# Shaping a minibinder against the RRM domain of G-rich sequence factor 1

The starting design is a 90-residue minibinder that lays its fourth strand alongside a strand of its target, an RRM domain of mouse G-rich sequence factor 1. All structures and binding changes here are computed, not measured.

Target: HFVHMRGLPFQANAQDIINFFAPLKPVRITMEYSSSGKATGEADVHFDTHEDAVAAMLKDRSHVQHRYIELFLNSCPKGK

Starting binder: SRVLRATVKDGGWSMRMYAEPRRDKDGNWWLELTVIATNKKGNSRIFTIYEAAKSEADALAIAELEMRDARLFPRYWLRGIMRRWLEENQ

Computed backbone of the complex, before any changes:
Amino acid sequence: HFVHMRGLPFQANAQDIINFFAPLKPVRITMEYSSSGKATGEADVHFDTHEDAVAAMLKDRSHVQHRYIELFLNSCPKGK
Amino acid sequence: SRVLRATVKDGGWSMRMYAEPRRDKDGNWWLELTVIATNKKGNSRIFTIYEAAKSEADALAIAELEMRDARLFPRYWLRGIMRRWLEENQ
Repeated sequence: HFVHMRGLPFQANAQDIINFFAPLKPVRITMEYSSSGKATGEADVHFDTHEDAVAAMLKDRSHVQHRYIELFLNSCPKGK
Repeated sequence: SRVLRATVKDGGWSMRMYAEPRRDKDGNWWLELTVIATNKKGNSRIFTIYEAAKSEADALAIAELEMRDARLFPRYWLRGIMRRWLEENQ
């Protein structure tokens, strides 16, 4: 059960993601970086239950550091 | 600090792995697992995986299992964390 995040700011860290979904508690966060260490703006977030992942989708289009965040349930869209 | 390290190679792929227990601001434990994967064309990507853990010792145990699985089944392990990149540009 995962939610894919797109649009994260380059300086976002795991704590920002934890805060974004609070009070829901992720059990795994995977953040992607280019070879230079620059964030790609994409992350996968896993939850214990399908219900929590569905509840997490209520945060779709919310903001992290003035950037709105796209969320995708159990999928990873191709392209941008 | 307690940082576990491993290097894994499979076919044309390689990866370097670093695992360290971390606490978040609420005091919850996490395993931080950093993976630097390089494909056979020489292109690299970095993934940082945070797994929820019950304690520092639990985080280290998770790290040992993940590194063991990566050594035994590197292709499947890589697919589990980087499927988007392995699918190539879609």

Target residues are always marked as such; all others belong to the binder. I46, T48, Y50 and A52 form backbone hydrogen bonds with target Y33, M31, I29 and V27, respectively. F47 and I49 rest against the same strand, while R45 and E51 form salt bridges with target E32 and R28. Each mutant is compared with the baseline, the best design up to that point.

## T48I/I81A

Does T48I/I81A leave binding intact?

Prediction: Yes, and it improves it. I48 keeps the backbone bond to target M31 and adds contact with target Y33, whose ring plausibly suits a nonpolar neighbor. Position 81, in the second helix, only grazes the target before and after. Either mutation could be responsible, and both enter the baseline.

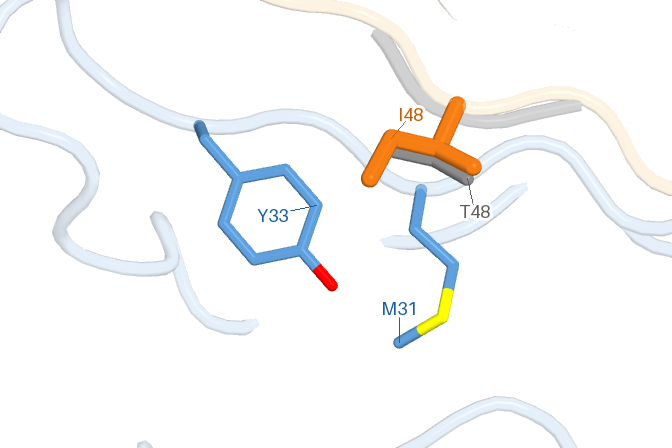
T48I beside target M31 and Y33, with the old side chain gray, the new one orange and target residues blue. Only one of the repeated predictions is pictured each time, with dashes for its possible hydrogen bonds; the text goes by what most predictions agree on, which may be fewer bonds.

## D24A/A52G

Does D24A/A52G lose or gain affinity relative to the baseline?

Prediction: Neither gain nor loss. G52 gives up the backbone bond to target V27, and K25 leaves target Q15. New contacts, including F47 with target T30 and Y50 with target M31, may compensate. The baseline stays.

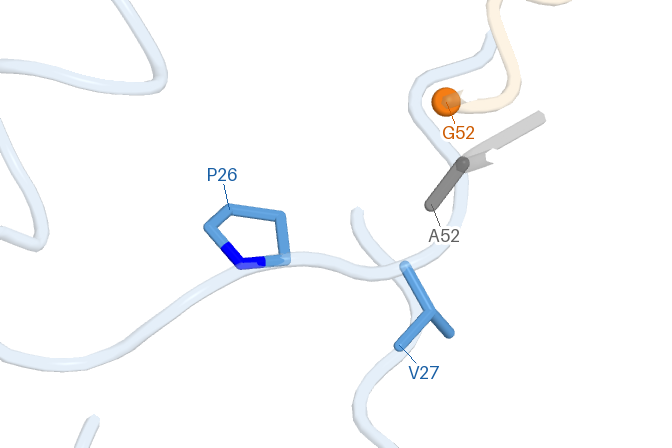
A52G with target P26 and V27.

## K25A/S44E/L65R/R75Y

With K25A/S44E/L65R/R75Y, does the binder become less sticky toward the target?

Prediction: No, it becomes stickier. In its loop, A25 holds target Q15 as lysine did. Position 44 still only brushes target S35, and positions 65 and 75 make no lasting contact. F47 gains target T30, but the contacts offer no clear explanation. All four mutations are carried forward.

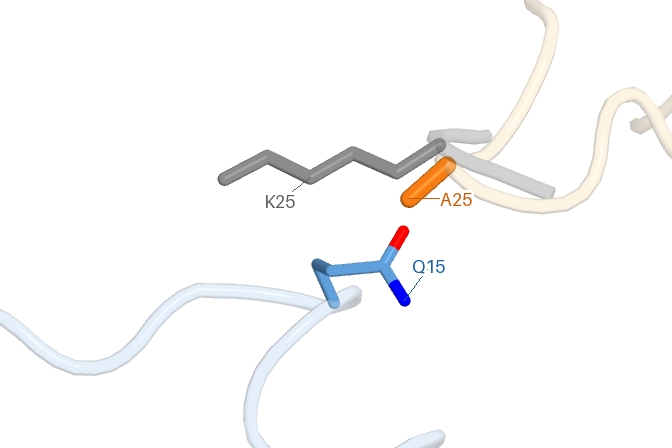
K25A with target Q15.

## F47M/I48V

If we introduce F47M/I48V, should we expect the binder to improve?

Prediction: No, expect a decline. V48 preserves isoleucine's contacts, whereas M47 keeps target T30 but loses target E32. R45 also stops nestling against target E32, and R84 loses a salt bridge to target D44. The missing aromatic ring seems the likelier cause, and neither mutation is kept.

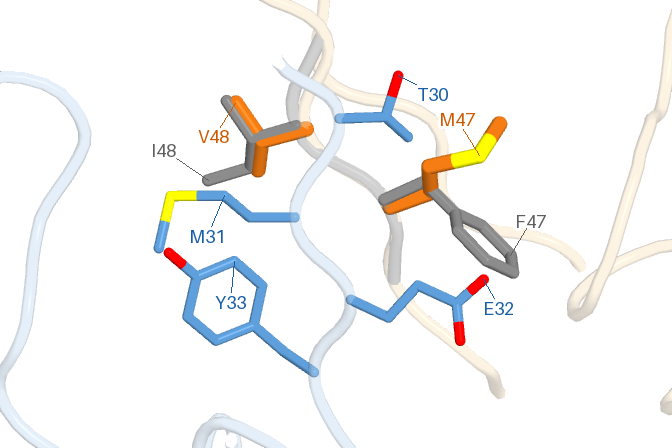
F47M/I48V with target T30, M31, E32 and Y33.

## I48T/Y75R/A81P

What is the verdict on I48T/Y75R/A81P?

Prediction: Detrimental. The more polar T48 keeps its backbone bond but loses target Y33, and F47 slips off target T30. Proline may also strain the second helix, while position 75 remains out of contact. The baseline stands.

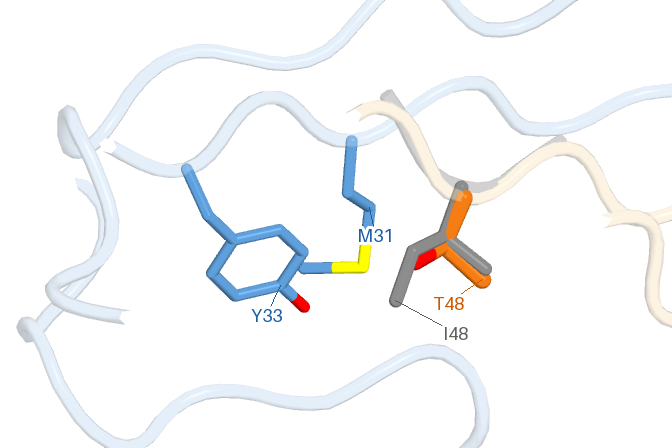
I48T with target M31 and Y33.

## R45N/I49Y/Y50W

Up, down, or flat: binding after R45N/I49Y/Y50W?

Prediction: Sharply down. N45 reduces the salt bridge with target E32 to a hydrogen bond, and Y49 loses target R28. W50 stays bonded to the backbone of target I29, but its larger ring trades that residue for target I18. Lost charge pairing and excess bulk may both contribute. The mutant is dropped.

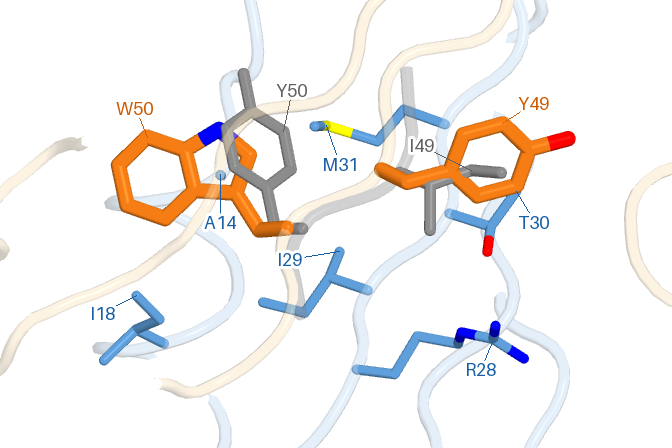
I49Y/Y50W with target A14, I18, R28, I29, T30 and M31.

## E44W/I48E/Y50Q/E88N

Does E44W/I48E/Y50Q/E88N leave binding intact?

Prediction: No, it severely impairs binding. E48 and Q50 retain their predecessors' partners, and E48 even adds a hydrogen bond to target Y33. However, burying polar groups there and against target A14 and I29 probably carries a cost in shed water. W44 gains target S35, while N88 loses target K78. Nothing is kept.

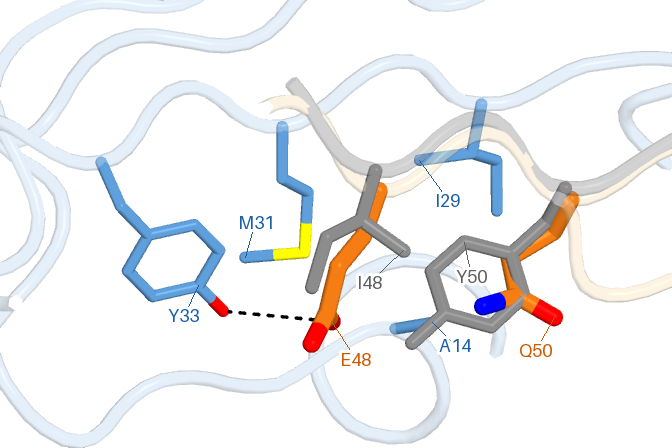
I48E/Y50Q with target A14, I29, M31 and Y33.

## W13L/E51D/L60Y

Does W13L/E51D/L60Y lose or gain affinity?

Prediction: It gains affinity. The shorter D51 keeps the salt bridge to target R28 without lying against that side chain. E44 settles onto target S35, and F47 leaves target T30. Positions 13 and 60 have no steady target contact, so any effect of theirs is presumably indirect. No single mutation can be credited, and all three join the baseline.

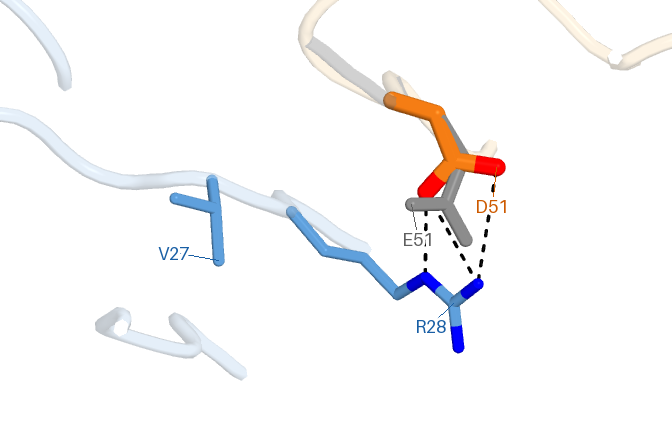
E51D with target V27 and R28.

## E66S/R79H

Does E66S/R79H make the binder less sticky?

Prediction: No, about equally sticky. S66, in the first helix, loses a salt bridge to target R28. Meanwhile, H79 replaces a positive loop charge near that same arginine with a hydrogen bond. The loss and the relief may cancel, and the baseline is unchanged.

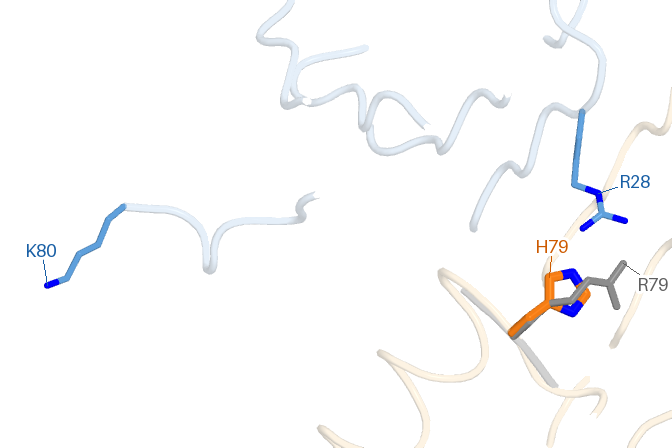
R79H with target R28 and K80.

## A25E/I48V/D51Q

Should we expect A25E/I48V/D51Q to improve the binder?

Prediction: No, expect no meaningful change. E25 still holds target Q15, and V48 still meets target Y33. Q51 exchanges the salt bridge for hydrogen bonds to target R28 and the backbone of target V27, suggesting that a neutral polar partner can serve here. The baseline remains.

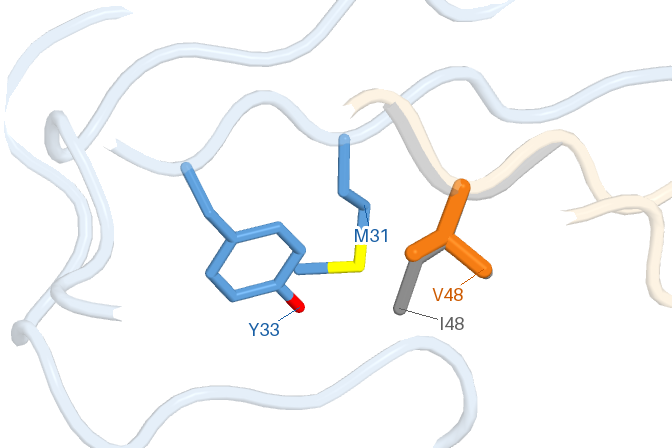
I48V with target M31 and Y33.

## I48T/D51E/A52P/Y76P

What is the verdict on I48T/D51E/A52P/Y76P?

Prediction: Detrimental. T48 again loses target Y33. P52 lacks the amide hydrogen for bonding to target V27, although the G52 mutant lost that bond without a net penalty. E51 keeps its salt bridge, and P76 is out of contact. Threonine and proline's rigidity are both plausible causes. The mutant is set aside.

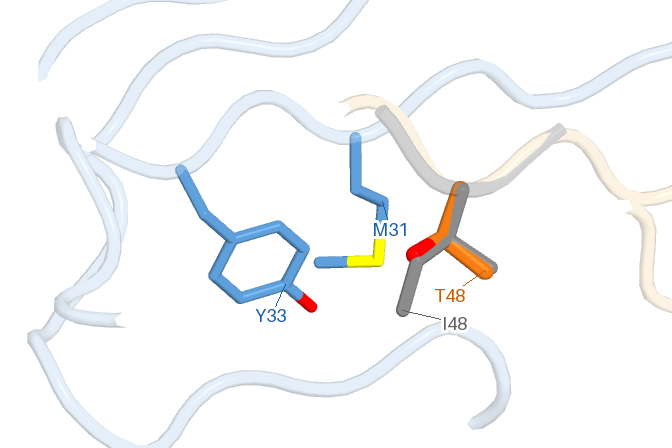
I48T beside target M31 and Y33.

## Y50F/A52W

Up, down, or flat: binding after Y50F/A52W?

Prediction: Flat. F50 sits against target A14 and I29 as tyrosine does, so the hydroxyl appears dispensable. W52 keeps alanine's contacts with target V27, suggesting spare room at this end of the strand. The baseline holds.

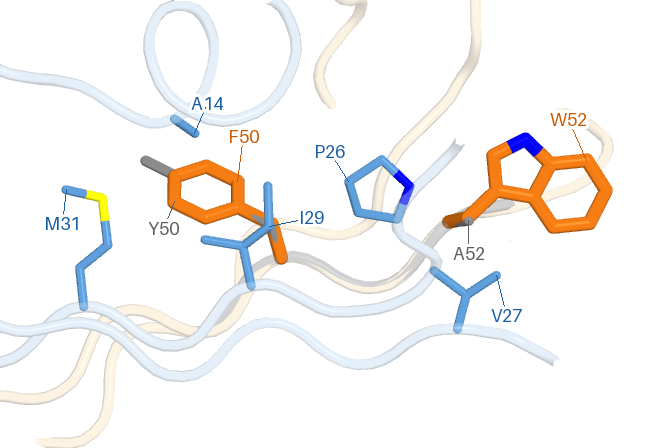
Y50F/A52W with target A14, P26, V27, I29 and M31.

## D51K/G80K/R84V

Does D51K/G80K/R84V leave binding intact?

Prediction: No, it impairs binding. K51 puts a positive charge beside target R28 in place of a salt bridge, the likeliest cause. K80 loses only a glancing contact with target D44, and position 84 has no steady partner in either design. None is carried forward.

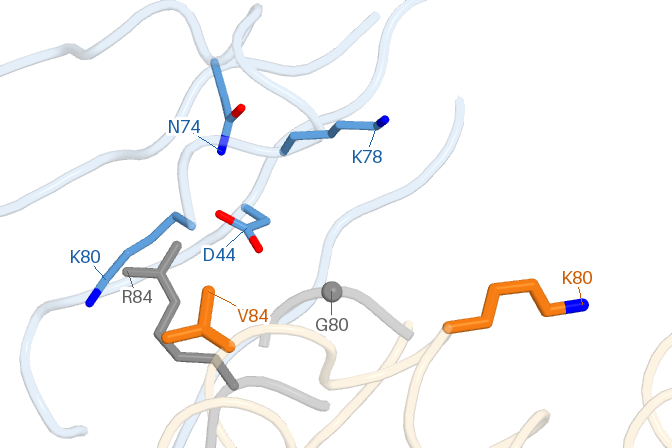
G80K/R84V with target D44, N74, K78 and K80.

## D24L/I46T/Y50L/R84W

Relative to the baseline, does D24L/I46T/Y50L/R84W lose or gain affinity?

Prediction: It loses a great deal. The backbone bonds at 46 and 50 survive, but T46 no longer lies against target Y33 and S35, nor L50 against target A14 and I29. Strand pairing alone thus seems insufficient. L24 stays peripheral, and W84 reaching target C76 does not rescue the mutant, which is discarded.

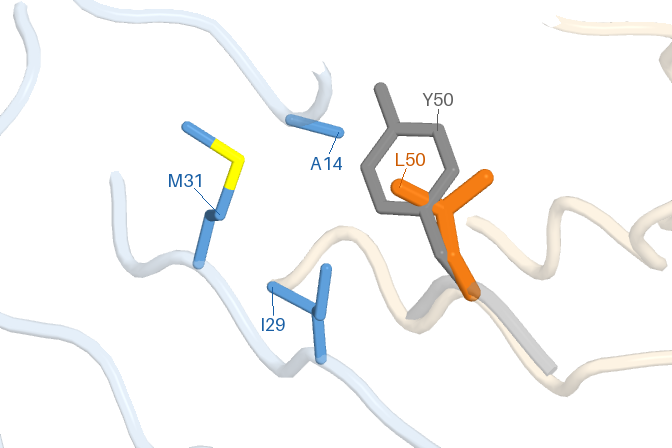
Y50L with target A14, I29 and M31.

## F47N/I48Y/D51W

With F47N/I48Y/D51W, does the binder become less sticky?

Prediction: Yes, far less sticky. Position 47 shifts from target E32 to target T30, and W51 touches target R28 without a salt bridge. Y48 still meets target Y33, but I46 no longer rests on it, perhaps through crowding. These effects cannot be separated, and the baseline stays.

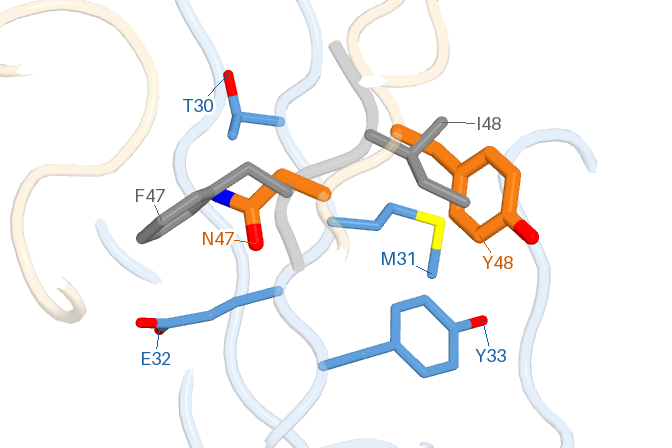
F47N/I48Y with target T30, M31, E32 and Y33.

## L13W/N39S/I62L/A81I

If we introduce L13W/N39S/I62L/A81I, should we expect improvement?

Prediction: No, expect a decline. Positions 13, 39 and 62 lie off the interface, I81 only skims target R28 and T30, and E44 loses target S35. The contacts explain little, although L13W and A81I each undo part of an earlier successful mutant. These mutations are not kept.

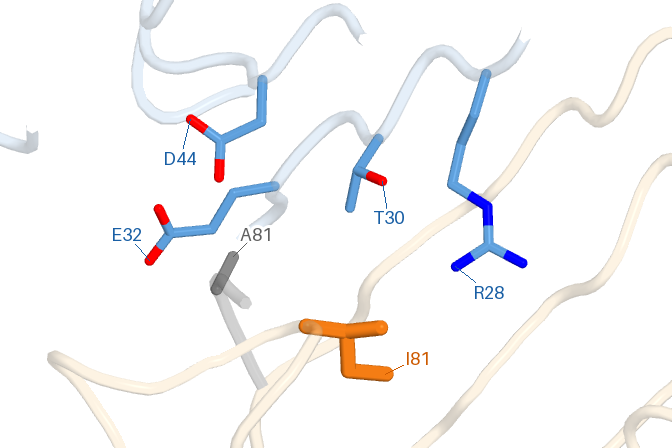
A81I with target R28, T30, E32 and D44.

## The final design and what this target wants

The best design carries W13L/K25A/S44E/T48I/E51D/L60Y/L65R/R75Y/I81A. It is predicted to bind far better than the start, with a confidently modelled interface.

Final binder: SRVLRATVKDGGLSMRMYAEPRRDADGNWWLELTVIATNKKGNERIFIIYDAAKSEADAYAIAEREMRDARLFPYYWLRGAMRRWLEENQ

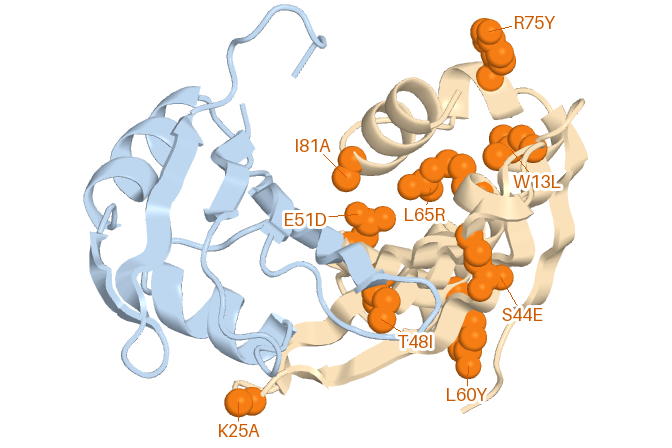
The whole final complex, with the target pale blue, the binder pale orange and side chains that differ from the start as orange spheres.

The predictions favor a strand that pairs with target V27 through Y33 and covers it with well-fitted side chains. Isoleucine at 46 and isoleucine or valine at 48 suit target Y33, while tyrosine or phenylalanine at 50 suits target A14 and I29. F47 and I49 appear worth keeping, and positions 25 and 52 accept more variety.

They also favor complementary partners for the target's charges: arginine at 45 for target E32, and an acid or glutamine at 51 for target R28. Alanine is the preferred residue at 81.

Poorer predictions accompany threonine at 46 or 48, glutamate or tyrosine at 48, loss of the ring at 47, and tryptophan, glutamine or leucine at 50. So do lysine or tryptophan at 51 and proline at 52 or 81. Because every mutant combines mutations, these preferences remain inferences.